# Side-chain swaps in a minibinder against FlgN

The target was the bacterial flagellar protein FlgN, or possibly one domain of it.

Target sequence: MNTKLGKILAEISAGELIDKITILEIKKVKITSKDKLIEIEKELLSLNKTMKDFISDDSKIAKFISDLKNINLKLWDIEDGKRMAEKNNDFSKKFIELARNVYKFNDERAKIKLAINNTLGSNIKEVKSYE

Starting minibinder, 76 residues: MTLKEKAEKLLSMLENGEFDENNEESYEKVGKVFAKLFNQALDEYSYEELNGFYDEDLDDEEFLKAFAEFILELVQ

Co-folded model of the target and the binder:
């Protein structure tokens, strides 16, 4: 057996943590590979513990969490649409609409993450690199 | 083709008037070139790195042009 690497710790914002959790919740429902589900469950368990330990009251952000999960589900469906377009060789007006929606929903995702950070007073607020 | 070459091809097509919002064949022709560019960009960059140009008021041609121009700036 190889030497097992220990935990790697990095400070992230509350918005980033919750975003990762909502994405993992979607993956848990959508993905059927047992090997991948093991890794998803392990990561989700770890992040849920972090949330419990450091975000003692999430009642003020409950709607933001729900909205963030809904946005991430829409982005998941867009990724499926990209794969279907490639499979069917279907690169039309609908693909351009799909690409525009990547930007629309990621813009909304960023706004919700910022709102979570501001509402909770997150110590870290990740800065966007470019515009 | 590189990201740069794909973006240049898309811009050349737009500048030559190959996109017509009222012509479904032009959508397919230009959309095929755009899709290859877009999918490769998302393979190589995060959304956060690609998010510099977005404006929901752009029409389809303006969106395609703005995306291709942004890619050229990004890879310079």

The site on FlgN was mostly helical, with a hydrophobic strip (F91, F95, I96, A99, V102 and Y103) bordered by charged residues such as E86, K93, R100 and K104. The starting binder covered it with its second and third helices and the loop between them.

All structures and shifts in binding described here came from computation, not experiment. Each round applied one or more swaps to the parent, meaning the best design up to that point.

## Round 1: F67H

With F67H, predicted binding was much stronger. F67, in the binder's third helix, had rested against target Y103. Histidine kept that ring contact and added a hydrogen bond to the tyrosine, which probably explained the gain, although neighbouring contacts also shifted. The swap was carried forward.

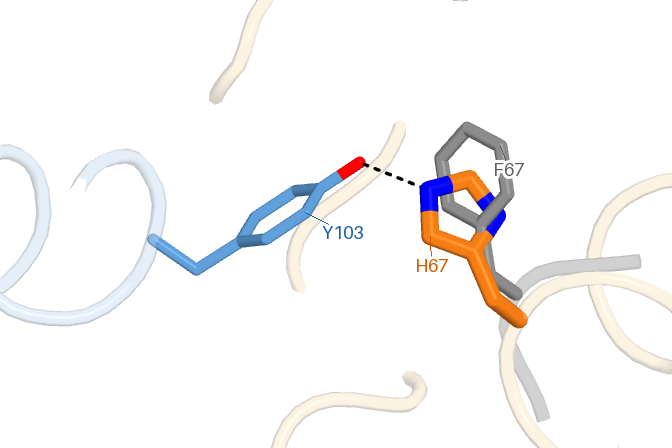
F67H beside target Y103, with the old side chain in gray, the new one in orange and the target in blue. Throughout, dashed lines are the polar contacts of just the one model drawn; the description keeps to bonds found in a majority of the models.

## Round 2: L58M

L58M scored about level with the parent and was not kept. This binder loop position met target R100 through a backbone hydrogen bond, which leucine and methionine made alike.

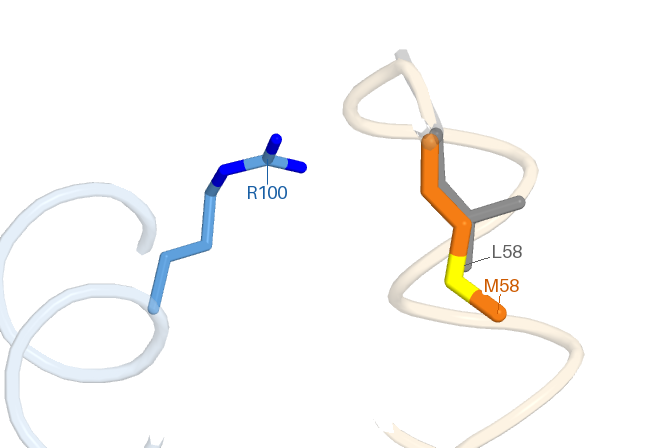
L58M next to target R100.

## Round 3: N51G

N51G was predicted to be harmless but no improvement, so the parent stayed. Binder loop residue N51 had only grazed target D107, and glycine lay at the fringe of Y103, D107 and Y130. Binder Y54 gained contact with target R100, to no evident benefit.

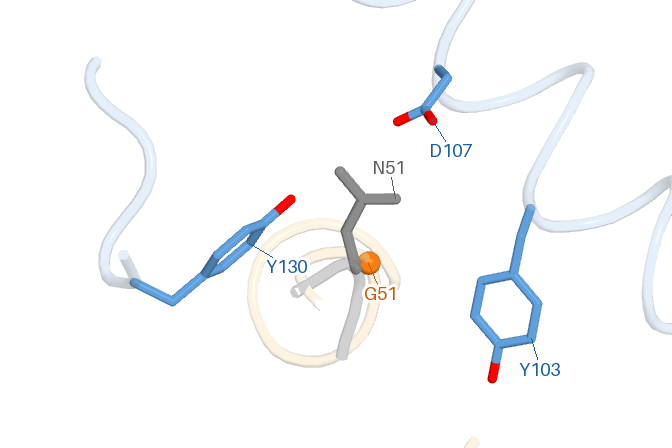
N51G with target Y103, D107 and Y130.

## Round 4: N39F+Y47F+N51G

N39F+Y47F+N51G outperformed the parent in silico and replaced it. In the binder's second helix, F39 traded asparagine's hydrogen bond to target E86 for packing against K82, E86 and F95. In the loop, F47 gave up tyrosine's hydrogen bonds to target Y103 and D107 but stayed against Y103 and N106.

Binder G51 remained marginal, while G52 and Y54 gained hydrogen bonds to target D107 and R100, respectively. Wider hydrophobic coverage may have helped, but no single swap could be credited.

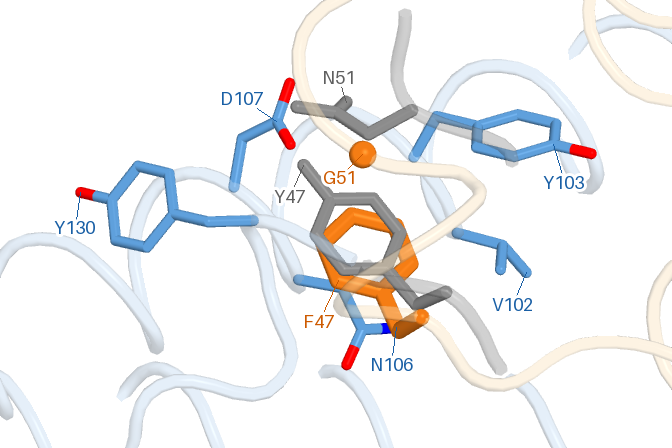
Y47F and N51G with target V102, Y103, N106, D107 and Y130.

## Round 5: A35F

Predicted affinity decreased sharply with A35F. The alanine, in the binder's second helix, had nestled against target F91 and F95. Phenylalanine also reached target E86, but binder F39 lost its contact there, and the hydrogen bonds just gained by G52 and Y54 disappeared. The ring was probably too bulky for so close an approach.

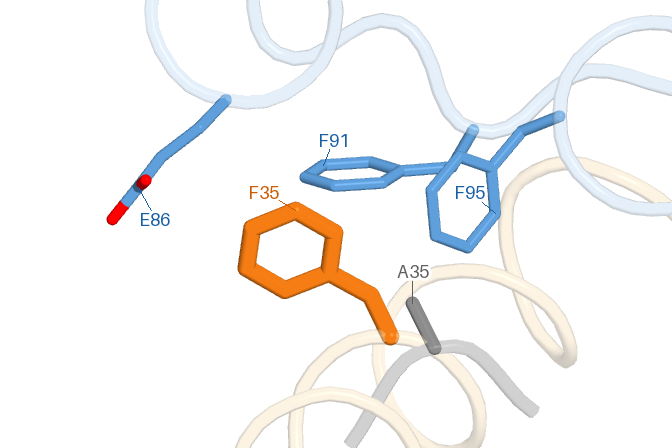
A35F among target E86, F91 and F95.

## Round 6: Y27I+F34Y+L64V

Y27I+F34Y+L64V scored below the parent. Binder Y27, in the second helix, had lain along target S92, K93 and I96 and hydrogen-bonded to K93, whereas isoleucine merely touched K93. Binder Y34 still met target F95 and A99, and V64 still met I96. The binder loop lost hydrogen bonds to target R100 and D107. The blame could not be divided among the swaps.

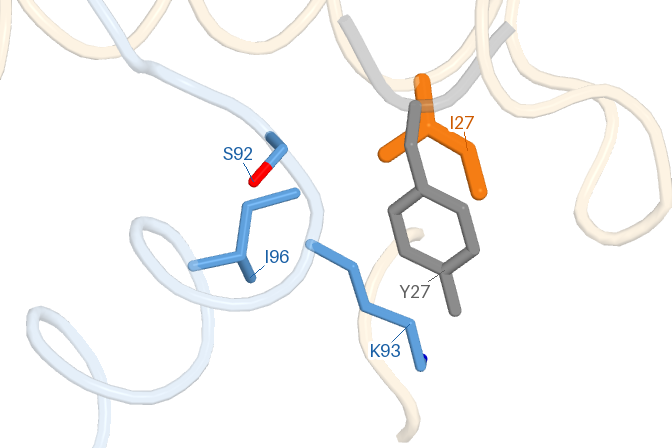
Y27I with target S92, K93 and I96.

## Round 7: L58M

On the current parent, L58M was predicted to be helpful, and it was carried forward. Its backbone hydrogen bond to target R100 was unchanged. Elsewhere, binder E48 gained a salt bridge to target K128 and binder F63 regained target A99, while binder E56 lost a backbone hydrogen bond to R100. Since the same swap had been neutral in round 2, its effect was probably indirect and dependent on the swaps adopted in between.

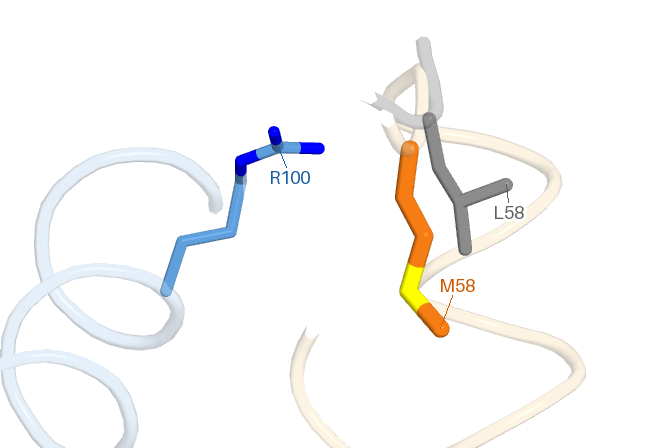
L58M and target R100.

## Round 8: F70Y

F70Y underperformed the parent in silico. F70, in the binder's third helix, had packed against target Y130, which tyrosine scarcely reached. Binder E48 also lost its salt bridge to target K128 and its backbone pairing with S129. The added hydroxyl may have disturbed the fit against this target loop.

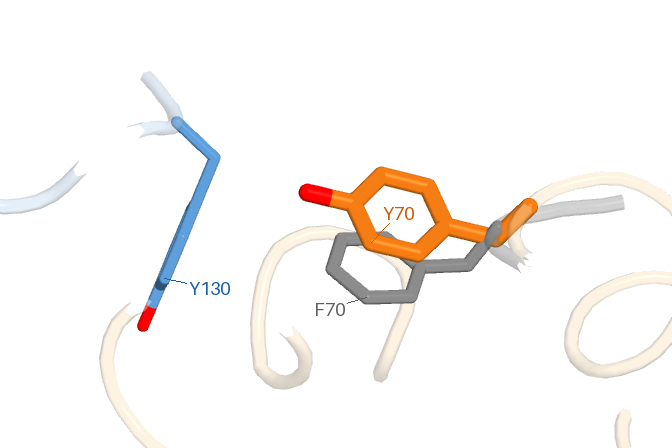
F70Y beside target Y130.

## Round 9: E48Q

Predicted affinity was essentially unchanged by E48Q, and the parent stayed. In the binder loop, E48 had formed a salt bridge with target K128 but also sat near the like-charged target E16. Glutamine removed both attraction and repulsion, which may have cancelled out, and preserved the backbone hydrogen bonds with target S129.

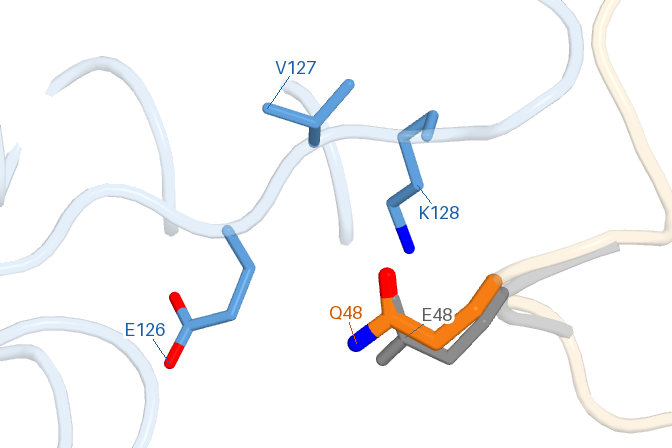
E48Q with target E126, V127 and K128.

## Round 10: F38W

F38W weakened predicted binding. From the binder's second helix, F38 had covered target F95, A99, V102 and Y103, the heart of the strip. Tryptophan reached target K82 and replaced packing on Y103 with a hydrogen bond, while binder E48 lost links to target K128 and S129. The larger ring may have nudged the binder out of position.

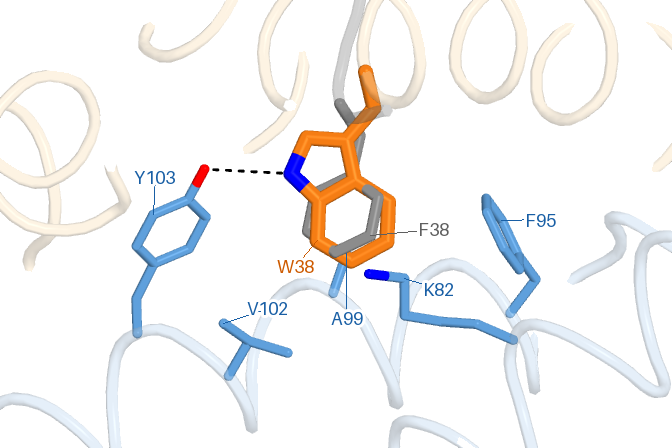
F38W against target K82, F95, A99, V102 and Y103.

## Round 11: F38I

F38I scored far below the parent. Isoleucine retained target F95, A99 and Y103 but fell short of V102, and binder Y54 lost its hydrogen bond to target R100. Together with the tryptophan result, this suggested a space sized for phenylalanine.

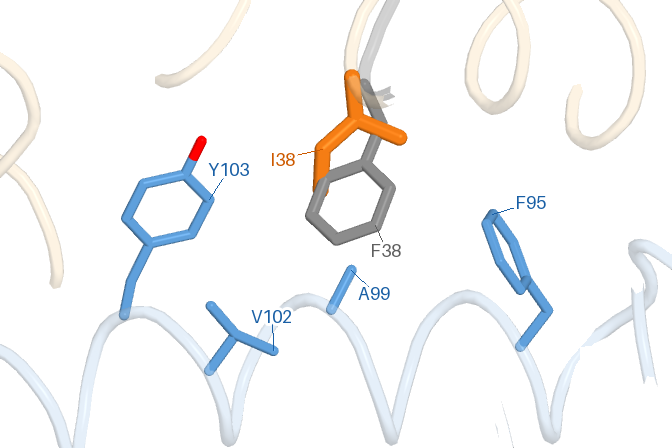
F38I against target F95, A99, V102 and Y103.

## Round 12: G51S

G51S was predicted to be very harmful. Neither residue made much contact with the target, yet nearby binder E48 lost its salt bridge to target K128 and its hydrogen bonds with S129. Serine may have reshaped the binder loop. Asparagine had matched glycine on an earlier parent, however, so a simple lack of room was not a sufficient explanation.

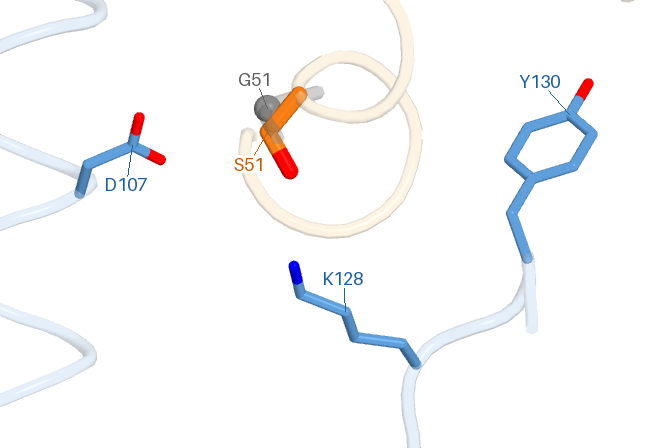
G51S with target D107, K128 and Y130.

## Round 13: L42Y

Predicted affinity decreased with L42Y. L42, in the binder's second helix, had only skimmed target K82 and Y103, whereas tyrosine packed against Y103 and hydrogen-bonded to it. Its neighbours rearranged, gaining some contacts, but binder F39 lost target E86 and binder F47 lost target V102. The added bulk may have cost more in existing packing than it returned.

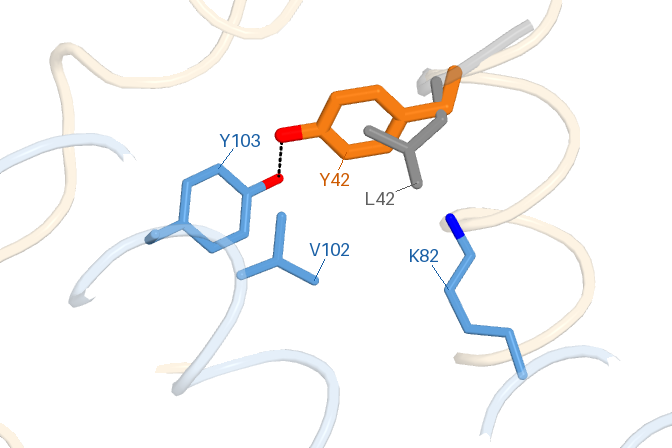
L42Y near target K82, V102 and Y103.

## Round 14: Y27M+E49R+L50M

Y27M+E49R+L50M underperformed in silico. Binder M27 touched target S92 and K93 but lacked tyrosine's hydrogen bond to K93 and contact with I96. In the binder loop, R49 stayed peripheral and M50 settled against target Y103. Binder E21 gained a salt bridge to target K93, but binder E48 and F70 lost their holds on target K128 and Y130. The losses apparently outweighed the gains, though no swap was isolated.

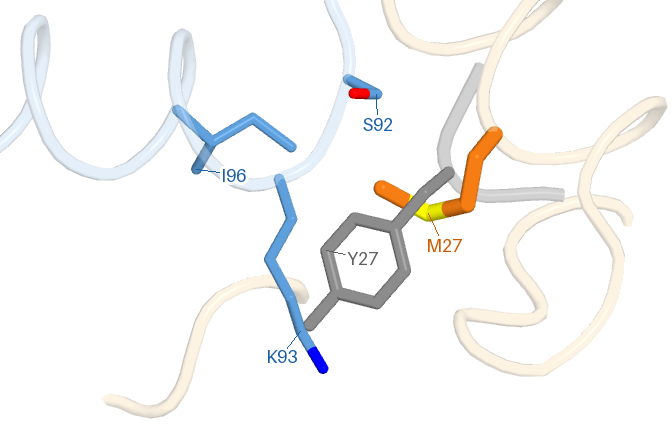
Y27M with target S92, K93 and I96.

## Round 15: Y27I+F47Y+E48Q

Predicted binding was weaker with Y27I+F47Y+E48Q. Binder I27 again lacked the hydrogen bond to target K93 and the contact with I96. Binder Y47 left target V102 and Y103 for R109, keeping N106. Binder Q48 lost the backbone bonds to target S129 that it had retained in round 9, suggesting that the accompanying swaps had displaced the loop.

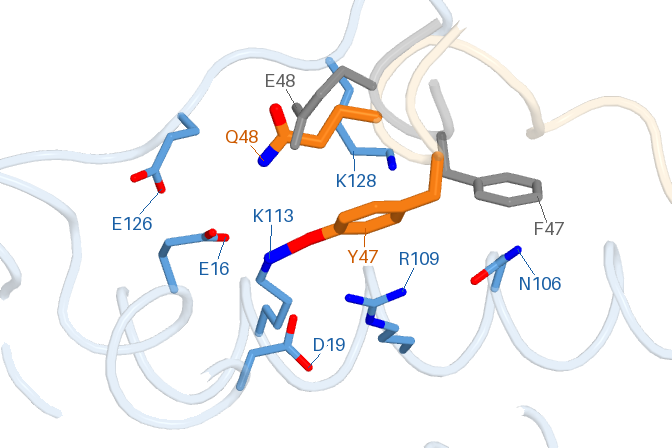
F47Y and E48Q with target E16, D19, N106, R109, K113, E126 and K128.

## Round 16: G51S+M58L+D60E

G51S+M58L+D60E scored far below the parent. D60, in the binder's third helix, had formed salt bridges with target K93 and R100. The longer glutamate lost both despite its identical charge, keeping only contact with target I96. Binder L58 retained the backbone bond to R100, and S51 hardly met the target. G51S alone had caused a large drop, so the cost of the other swaps remained uncertain.

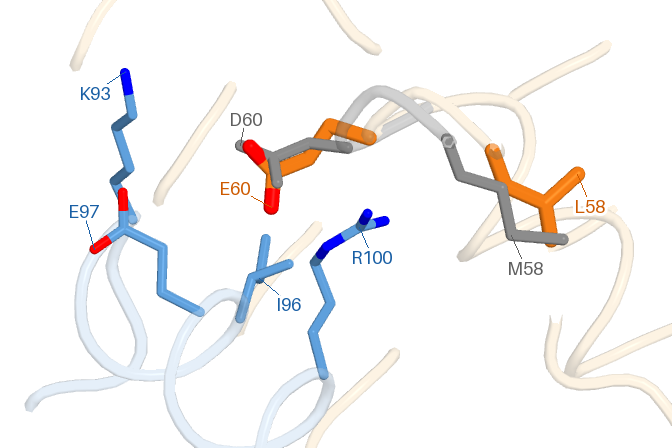
D60E and M58L with target K93, I96, E97 and R100.

## Round 17: F34Y

F34Y made predicted binding much weaker. Either ring, in the binder's second helix, lay against target F95 and A99, so the direct contacts did not explain the drop. Elsewhere, binder Y54 lost its hydrogen bond to target R100, and binder F63 and F70 lost target I96 and Y130. A hydroxyl was plausibly hard to accommodate in these hydrophobic surroundings.

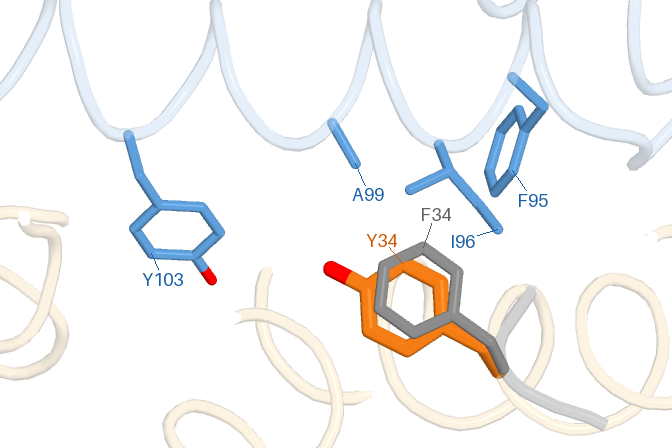
F34Y among target F95, I96, A99 and Y103.

## The final design

The best design was the parent from round 7, carrying N39F+Y47F+N51G+L58M+F67H. Its predicted binding was far stronger than that of the starting design, and its interface was modelled with confidence.

Final sequence: MTLKEKAEKLLSMLENGEFDENNEESYEKVGKVFAKLFFQALDEYSFEELGGFYDEDMDDEEFLKAHAEFILELVQ

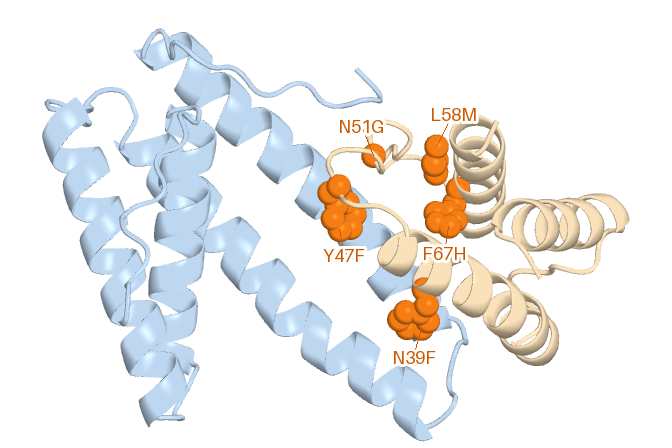
The final complex, with the target in pale blue, the binder in pale orange and the side chains that differ from the start as orange spheres.

## What FlgN wanted from a binder

The predictions favored a closely fitted, nonpolar face over the target's hydrophobic strip: phenylalanine at binder positions 34 and 38 and a small alanine at 35. Binder F39 and F47 extended that face, though they were adopted only as a group with G51. Binder F53, Y54 and F63 also packed there but were never varied. At binder position 67, a histidine that both touched and hydrogen-bonded to target Y103 gave the largest predicted gain.

Around the rim, the favored design held target K93 with binder Y27, bridged target K93 and R100 with binder D60, and met target Y130 with binder F70. The evidence for Y27 and D60 came only from combined swaps. In the final binder loop, the predictions preferred glycine to serine at 51 and methionine to leucine at 58, while the charge at 48 appeared dispensable when the backbone bonds to target S129 survived.

The predictions disfavored extra bulk at binder positions 35, 38 and 42, a shorter branched side chain at 38, and added hydroxyls at 34 and 70. A new contact was often not worth having when it unsettled those already in place.